# Reading a Binding Site Through an Arginine

Start with an arginine. It sits on a helix in the middle of this site, and both antibody chains reach for it. Around it lie a greasy pocket, an acidic patch and more arginines. What should a binder place against each?

The target is a HepT-like ribonuclease domain-containing protein, and the binder is an antibody Fv with a heavy chain (HC) and a light chain (LC). Every structure here is modelled, and every effect on binding comes from a computed judgement of the interface, not from an experiment.

Target: MRGGDPGLYIELMAKAARDAIIFVEGLSDQDFLIDEKTQHAVSMCLIVIGENAKRLFAVAPDAMRGHDDIPWISMARMRDRIAHGYEDLHMGVIWKTVRDDLPPLVKALETMLLSYPDPESSTHDRA

Starting binder: VH: QVQLQQPGTDLVKPGASVKLSCKASGYTSTFPSFHWVKQRPGQGLEWIGNIEDLFGGINQNEKFKNKATLTVDKSSSTAYMHLSSLTSEDSAVYYCAIAAQPSTYWGQGTTLTVSS VL: DIVMTQSQKFMSTSVGDRVSVTCKASQNKPIFVAWYQQKPGQSPKALIYSITELYSGVPDRFTGSGSGTDFTLTISDVQSEDLTEYFCEQVNPLNNTFGGGTKLEIK

The two are predicted to dock like this:
Amino acid sequence: MRGGDPGLYIELMAKAARDAIIFVEGLSDQDFLIDEKTQHAVSMCLIVIGENAKRLFAVAPDAMRGHDDIPWISMARMRDRIAHGYEDLHMGVIWKTVRDDLPPLVKALETMLLSYPDPESSTHDRA
Amino acid sequence: QVQLQQPGTDLVKPGASVKLSCKASGYTSTFPSFHWVKQRPGQGLEWIGNIEDLFGGINQNEKFKNKATLTVDKSSSTAYMHLSSLTSEDSAVYYCAIAAQPSTYWGQGTTLTVSS
Amino acid sequence: DIVMTQSQKFMSTSVGDRVSVTCKASQNKPIFVAWYQQKPGQSPKALIYSITELYSGVPDRFTGSGSGTDFTLTISDVQSEDLTEYFCEQVNPLNNTFGGGTKLEIK
């Protein structure tokens, strides 16, 4: 069944979280609220985070044990809200998520990745 | 240590609304989640929904979508549940719980009585 | 929605025994399972999260196990204070649902 590598899913989550943080670097909240291109890019990053959390939950839920500092179910729910209700989202919620929630999430995911060393793994396509 | 404060009882008339509160203190979790649970006398536990710190997510049991509205005031660490159009079916103990690492902590519950 | 069924509403046991409370999910999907204890007139107390993980301060005579659709809370060396009600709860990306509860009674 090794269609899914748990380390790959965790790495994809961490990468998407880092990208979202980079995309808003140097912006104020007011800059973000009128920057539709950055809004879409960040929203896609959040979808990627939640989608890979769902994939990890489906194939290797045991990998989540002992990582209670990572909000696994909440990330999956976040993806569903963005994908199915984007027109109703307040962009201030997206902004706050990227600024307040993603930095500690990146730290937690990178710590977890220390248990999954795979020097041969290079992502074929990260999206 | 984590503590949740809920008012002990509330008595209301049918058709009215009520706003239940749950003040939390002592948690250190980065991603707390406030849950609401209904328990009618002599019956089991029924999940109403939760409100999460991550993404400000609100998730609700479909049964309660038109009955309960969940909010949180982060500055006071107080979760609220507004129940509308009350009937005798809404008479129950309403618990709040906080999922805050490493544990889930429960309030003592508010006993709501809807009586004419 | 995933329904959690605790098929035995009552179970008889004795102090010192080993007892297992079961919970069955209606669908074979990835879920996490939590277990709660509730004494009469009290709020629930968390025992187990993520199927097997013991909450801090919970005695190690409580053990969680299971996979697929079948989940179990086992109490080894039952104490008199354990003769109360137990609920399972499933957690998945869509929602949470509770089982109907199982009361442990003295034999």
């Amino acid at each position: 069944m090794r269609g899914g590598d748990p380390g790959l899913y965790i790495e994809l989550m961490a990468k998407a979280a880092r990208d979202a943080i980079i995309f808003v670097e140097g912006l104020s909240d007011q800059d973000f609220l009128i920057d539709e291109k950055t809004q879409h890019a960040v929203s896609m990053c959040l979808i990627v985070i939640g989608e890979n959390a769902k994939r990890l939950f489906a194939v290797a839920p045991d990998a989540m044990r002992g990582h209670d500092d990572i909000p696994w179910i909440s990330m999956a729910r976040m993806r569903d809200r963005i994908a199915h209700g984007y027109e109703d989202l307040h962009m201030g919620v997206i902004w706050k998520t990227v600024r307040d929630d993603l930095p500690p999430l990146v730290k937690a995911l990178e710590t977890m990745l220390l248990s999954y060393p795979d020097p041969e793994s290079s992502t074929h396509d990260r999206a | 240590q984590v503590q949740l404060q809920q008012p002990g009882t509330d008595l209301v008339k049918p058709g009215a609304s009520v706003k239940l509160s749950c003040k939390a203190s002592g948690y250190t979790s980065t991603f707390p989640s406030f849950h609401w649970v209904k328990q009618r006398p002599g019956q089991g536990l029924e999940w109403i929904g939760n409100i999460e710190d991550l993404f400000g997510g609100i998730n609700q049991n479909e049964k309660f979508k038109n009955k309960a509205t969940l909010t949180v005031d982060k500055s006071s660490s107080t979760a609220y549940m507004h129940l509308s159009s009350l009937t005798s079916e809404d008479s129950a103990v309403y618990y709040c719980a906080i999922a805050a690492q490493p544990s889930t902590y429960w309030g003592q519950g508010t006993t709501l009585t809807v009586s004419s | 929605d995933i329904v959690m069924t605790q098929s035995q509403k009552f179970m008889s046991t004795s102090v010192g025994d080993r007892v297992s409370v079961t919970c069955k999910a209606s669908q074979n999907k990835p879920i996490f399972v939590a277990w709660y204890q509730q004494k009469p007139g009290q709020s629930p107390k968390a025992l187990i999260y993520s199927i097997t993980e013991l909450y801090s301060g919970v005695p190690d005579r409580f053990t969680g196990s299971g996979s697929g659709t079948d989940f179990t809370l086992t109490i080894s060396d039952v104490q008199s204070e354990d003769l109360t009600e137990y609920f399972c709860e499933q957690v998945n990306p869509l929602n949470n649902t509770f089982g109907g509860g199982t009361k442990l009674e003295i034999k």

Numbering runs sequentially along each chain. The arginine is target Arg77. In the starting model, HC Glu52 forms a salt bridge with it, HC Asn59 packs against it, and LC Asn92, Pro93 and Asn96 hydrogen-bond to it. Nearby, HC Phe55 fills a pocket lined by target Met78, Ile82, Leu89, Val93, Ile94 and Thr97. Each round tries one edit on the parent sequence, the best design so far.

## The heavy chain's second loop

Q: HC Leu54, in CDR-H2, packs on target Pro71, Ser74, Met75 and Asp101. What happens with L54K, which trades grease for a positive charge?

A: The edit ranks level with the parent sequence, which stays as it is. Lys54 forms a salt bridge with Asp101 but no longer packs on the other three. Probably the gain in charge pairing offsets the lost packing.

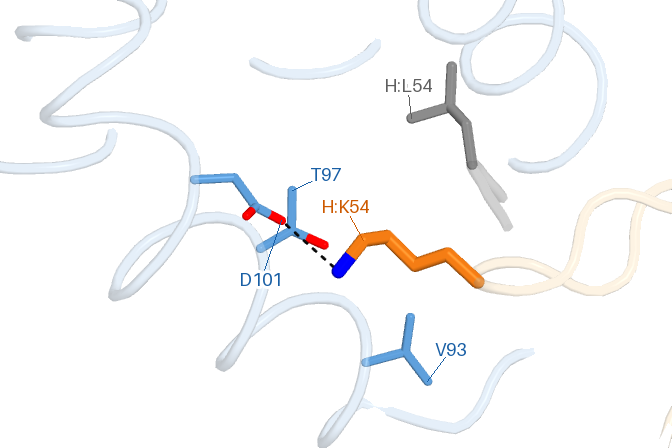
Close-up of HC L54K with target Val93, Thr97 and Asp101; the old side chain is gray, the new one orange and the target's residues blue. Each close-up shows one of several predicted models, with close polar atoms joined by dashes; the description keeps to bonds found in a majority of the models.

Q: HC Glu52 hydrogen-bonds to target Ser74 and pairs with Arg77. What if E52R reverses its charge?

A: The edit ranks far lower, and the parent sequence is kept. The model settles on no reliable placement, so there are no new contacts to read. A likely reason is repulsion, since an arginine now faces Arg77.

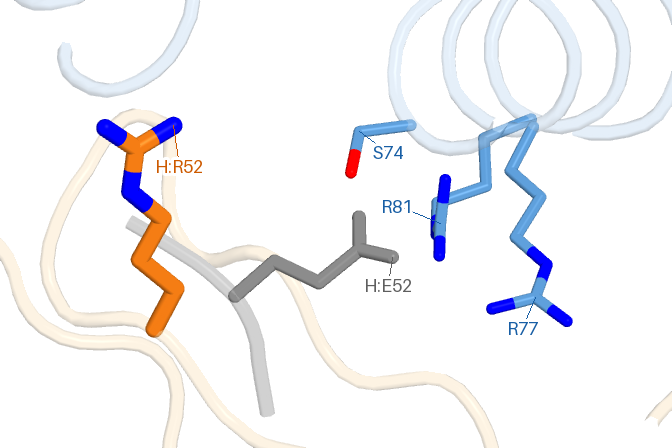
Close-up of HC E52R with target Ser74, Arg77 and Arg81.

Q: HC Ile58 only just reaches target Arg81. Does I58V, a slightly smaller greasy side chain, matter?

A: Hardly: the two are indistinguishable in silico, and the parent sequence stands. Val58 makes the same marginal approach to Arg81. The two side chains are alike in character, which probably explains the tie.

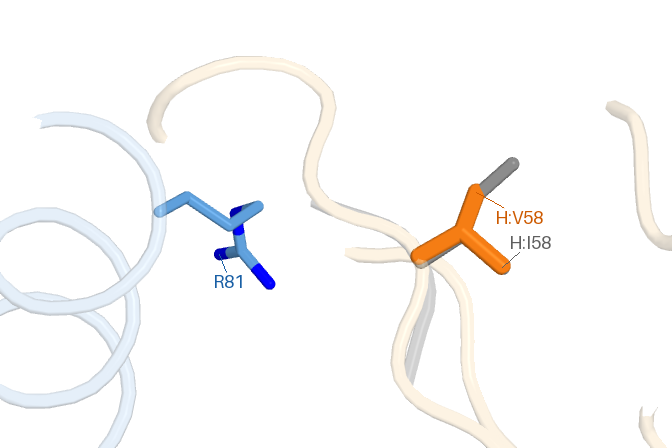
Close-up of HC I58V with target Arg81.

## The light chain's edge and the greasy pocket

Q: LC Pro30, in CDR-L1, packs on target Phe57. Can P30L, also greasy but more flexible, take over?

A: It underperforms the parent sequence in silico, so Pro30 stays. Leu30 finds no lasting contact with the target, and the salt bridge between HC Glu52 and Arg77 also disappears from the model. Leucine's flexibility may make it harder to hold against Phe57.

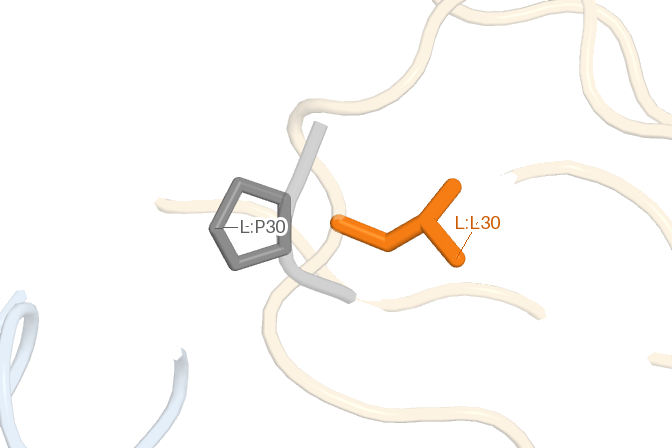
Close-up of LC P30L, with no target residue near enough to be drawn.

Q: HC Phe55 fills the pocket, and its backbone hydrogen-bonds to target Asp101. What does F55K do there?

A: It is predicted to destabilize the complex severely, and the edit is dropped. No dependable pose emerges. The likely trouble is a charged side chain where the surroundings are mostly greasy.

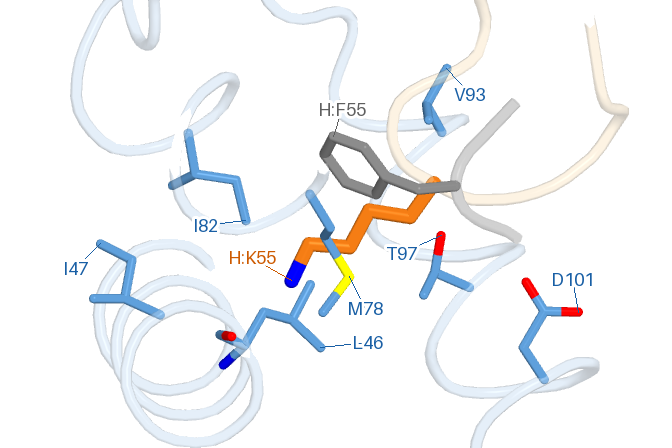
Close-up of HC F55K with target Leu46, Ile47, Met78, Ile82, Val93, Thr97 and Asp101.

Q: HC Gly57 has no side chain to offer and lies just within reach of target Arg81. Would G57Y put the space to use?

A: The edit is less likely to bind, by the model, and the parent sequence keeps its glycine. Yet Tyr57 does pack on Arg81 and hydrogen-bond to it, while HC Asn59 stops packing on Arg77. The contacts alone don't settle why the trade is a poor one.

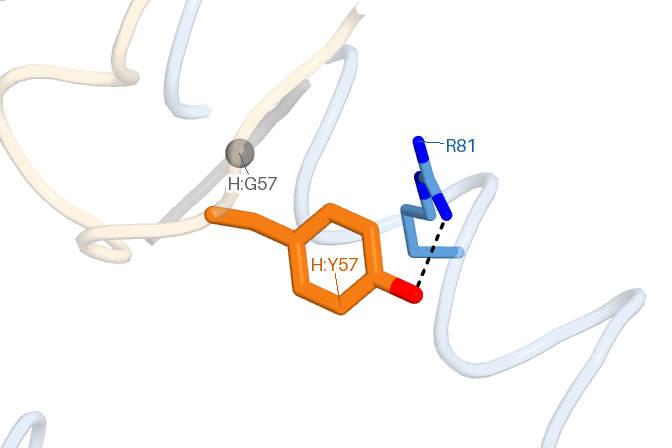
Close-up of HC G57Y with target Arg81.

Q: At the same glycine, would G57E, bringing a negative charge towards target Arg81, do any better?

A: It ranks far below the parent sequence and is not carried forward. The model gives no trustworthy pose, although the charge looks suitable on paper. With both replacements ranked lower, the position may simply have little room for a side chain.

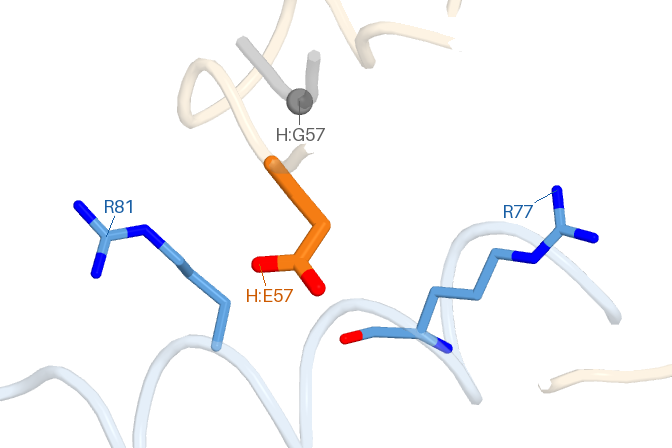
Close-up of HC G57E with target Arg77 and Arg81.

## Around the central arginine

Q: LC Asn92, in CDR-L3, hydrogen-bonds to target Arg77 through its backbone. Does N92E, an acid beside an arginine, strengthen the meeting?

A: No: the edit is predicted to destabilize the complex strongly, and Asn92 stays. The pose is too uncertain to show what Glu92 touches. Simple charge pairing would have favored the edit, so the reason remains open.

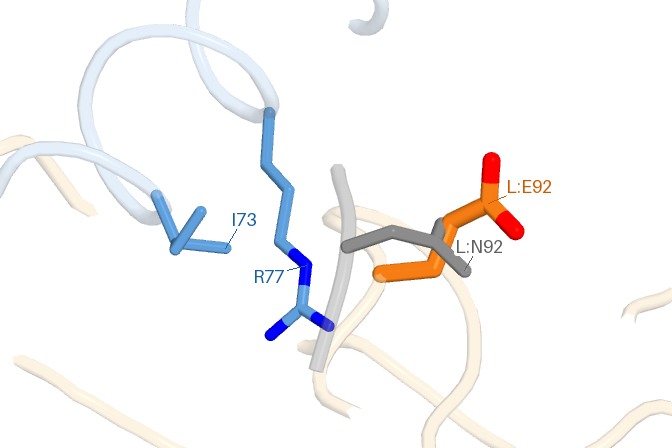
Close-up of LC N92E with target Ile73 and Arg77.

Q: HC Asn59 packs on target Arg77 and hydrogen-bonds to Arg81. How much rests on its polar group, which N59V removes?

A: A great deal, by the model: the edit ranks far lower, and the parent sequence is unchanged. Val59 still packs on Arg77, and HC Asn50 gains a hydrogen bond there, but the bond to Arg81 is gone. Valine's side chain cannot hydrogen-bond, which probably accounts for much of the loss.

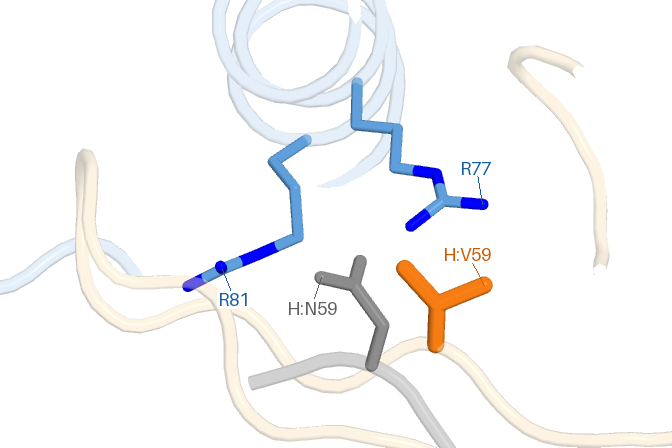
Close-up of HC N59V with target Arg77 and Arg81.

## The first light loop and the third heavy loop

Q: LC Lys29, in CDR-L1, has no steady contact with the target. Can K29V matter at all?

A: It outperforms the parent sequence in silico and is carried forward. Val29 touches nothing on the target either, but its neighbors do more: LC Pro30 now packs on Pro61, and LC Ile31 on Phe57 and Pro61. The benefit may therefore be indirect, through the loop.

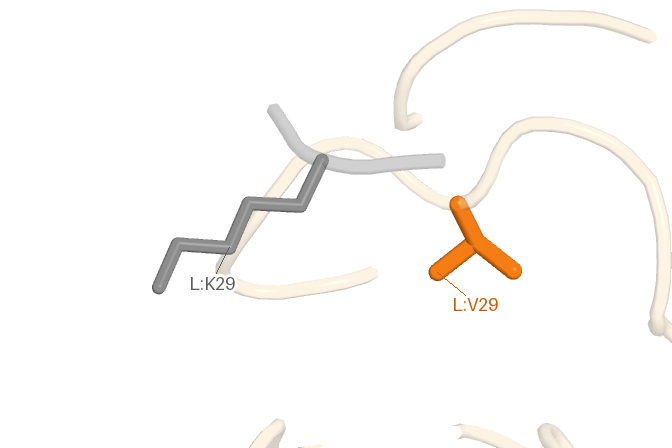
Close-up of LC K29V, with no target residue near enough to be drawn.

Q: HC Gln101, in CDR-H3, packs on target Asp69 in the new parent sequence. What does Q101Y, a larger aromatic side chain, change?

A: The edit ranks higher and joins LC K29V in the parent sequence. Tyr101 packs on both Asp68 and Asp69. Its greater size plausibly lets it cover more of this acidic patch.

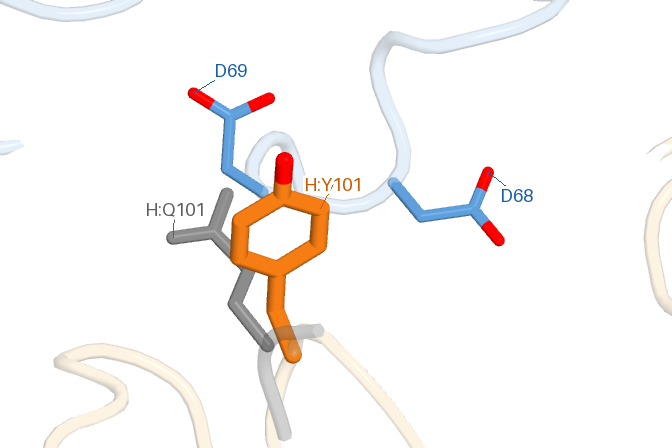
Close-up of HC Q101Y with target Asp68 and Asp69.

## Pocket, rim and the Arg65 corner

Q: Back to HC Phe55 in its pocket. Would F55W, aromatic but bigger, fill it more fully?

A: It ranks far lower, and Phe55 remains. Trp55 keeps Met78, Arg81 and the backbone hydrogen bond to Asp101, but loses its packing on Ile82, Leu89, Val93, Ile94 and Thr97. Tryptophan is probably too large to settle in as phenylalanine does.

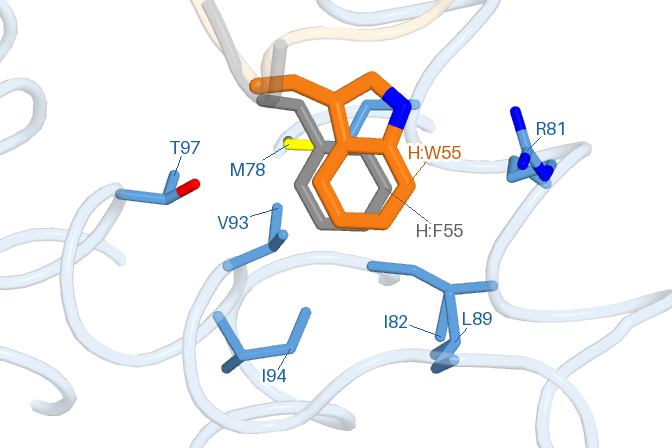
Close-up of HC F55W with target Met78, Arg81, Ile82, Leu89, Val93, Ile94 and Thr97.

Q: Next door, HC Leu54 now packs on target Ser74, Met75, Met78 and Asp101. What does L54F, an aromatic ring in its place, bring?

A: The edit is predicted to stabilize the complex, and Phe54 enters the parent sequence. It keeps all four contacts and adds Pro71 and Leu105. The larger greasy surface is the likely reason.

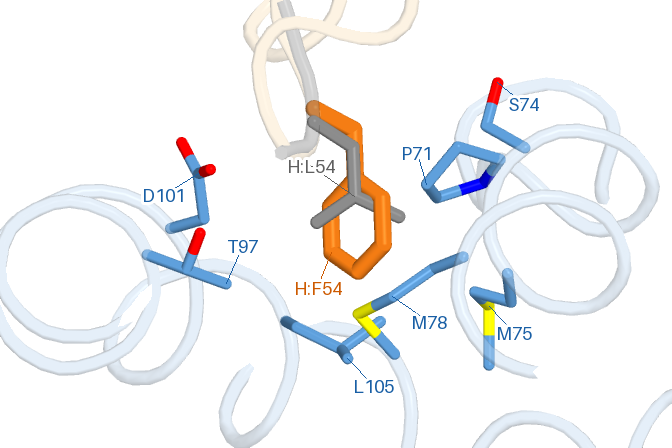
Close-up of HC L54F with target Pro71, Ser74, Met75, Met78, Thr97, Asp101 and Leu105.

Q: LC Glu53, in CDR-L2, packs on target Arg65 and forms a salt bridge with it. Can E53L make up for that with grease?

A: The edit ranks lower, and Glu53 stays. Leu53 packs on Pro61 and Asp62 instead, and HC Tyr101 picks up Phe57 and Met64. Even so, leucine cannot pair with Arg65's charge, a probable part of the cost.

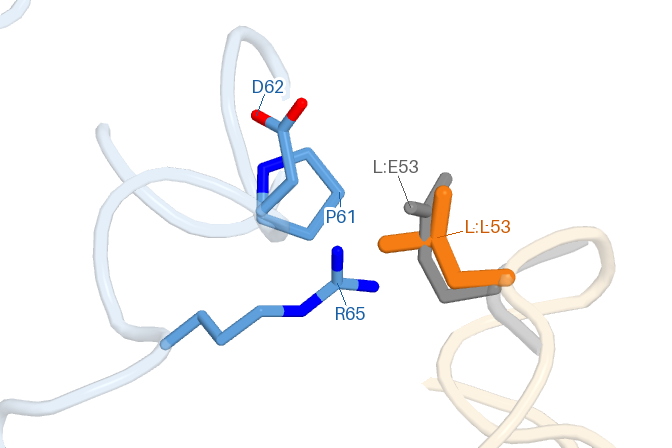
Close-up of LC E53L with target Pro61, Asp62 and Arg65.

Q: HC Phe54 now packs on target Pro71, Ser74, Met75, Met78, Asp101 and Leu105. Does F54Y, the same ring plus a hydroxyl, keep them?

A: It is much less likely to bind, by the model, and the parent sequence holds. Tyr54 keeps only Pro71, and HC Phe31 loses Asp101, Pro104 and Leu105. A new salt bridge from HC Asp53 to Lys96 does not make up for this. The added polar group may sit poorly on this greasy rim.

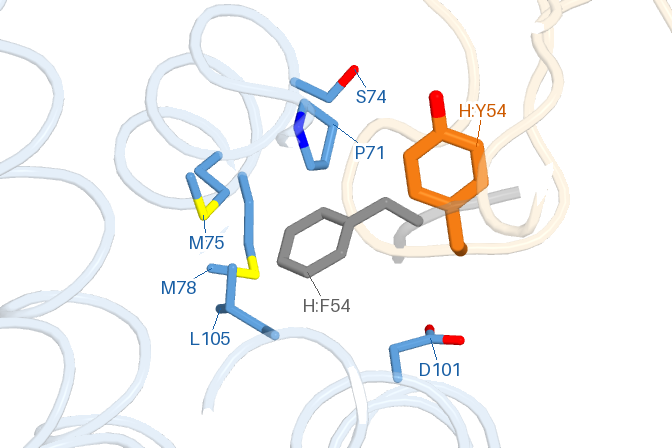
Close-up of HC F54Y with target Pro71, Ser74, Met75, Met78, Asp101 and Leu105.

Q: And F54V, which stays greasy but gives up the ring?

A: This too falls far below the parent sequence and is set aside. Val54 packs only on Asp101, and the salt bridge between HC Glu52 and Arg77 is lost as well. Valine is probably too small to span the rim.

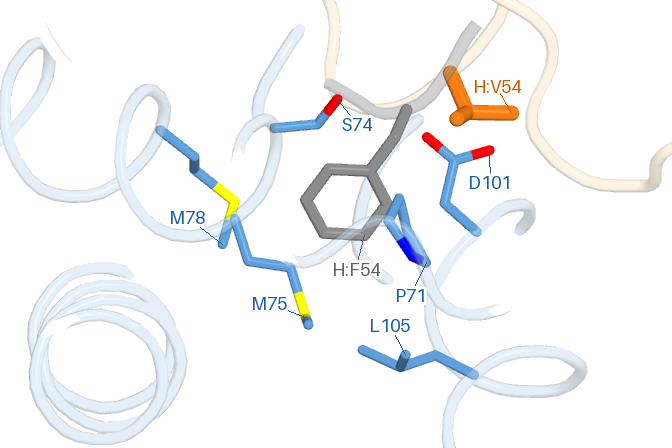
Close-up of HC F54V with target Pro71, Ser74, Met75, Met78, Asp101 and Leu105.

## What this target wants from a binder

The rounds end with a parent sequence carrying LC K29V, HC Q101Y and HC L54F. It is the best design overall and ranks far higher than the start.

Final binder: VH: QVQLQQPGTDLVKPGASVKLSCKASGYTSTFPSFHWVKQRPGQGLEWIGNIEDFFGGINQNEKFKNKATLTVDKSSSTAYMHLSSLTSEDSAVYYCAIAAYPSTYWGQGTTLTVSS VL: DIVMTQSQKFMSTSVGDRVSVTCKASQNVPIFVAWYQQKPGQSPKALIYSITELYSGVPDRFTGSGSGTDFTLTISDVQSEDLTEYFCEQVNPLNNTFGGGTKLEIK

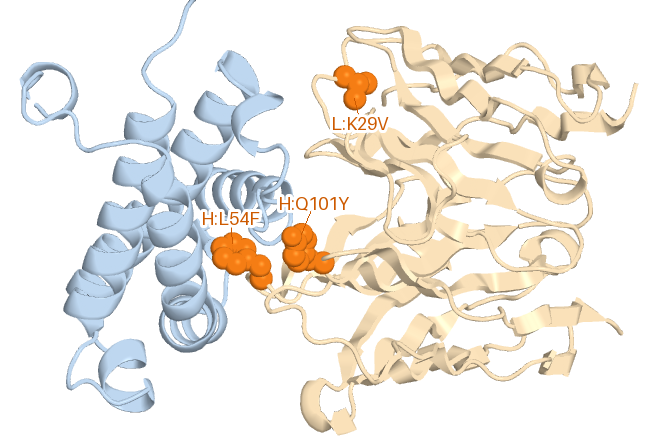
The whole final complex, with the target pale blue, the binder pale orange and the side chains that differ from the start shown as orange spheres.

The predictions favor a heavy chain that leads with two neighboring phenylalanines. HC 55 wants phenylalanine itself in the pocket: lysine brings charge, and tryptophan loses most of the lining. HC 54 favors phenylalanine across the rim, where tyrosine and valine both rank far lower. Lysine there only matched the original leucine and was never tried against phenylalanine.

Around the arginines, polarity and charge matter. HC 52 favors an acid facing Arg77, and arginine is the swap to avoid. HC 59 favors asparagine, which can hydrogen-bond to Arg81. LC 53 favors glutamate opposite Arg65. An acid is no cure-all, though: it ranks far lower at LC 92, where asparagine is preferred, and at HC 57, where glycine also outranks tyrosine.

At the edges, HC 101 favors a tyrosine over the acidic patch, and LC 30 favors proline against Phe57. LC 29 does better with valine than lysine, though no direct contact explains it. HC 58 accepts isoleucine or valine equally. In short, the model favors a close greasy fit in the pocket, matched charges at Arg77 and Arg65, and no added bulk at HC 57. Whether any of these designs truly binds remains to be tested.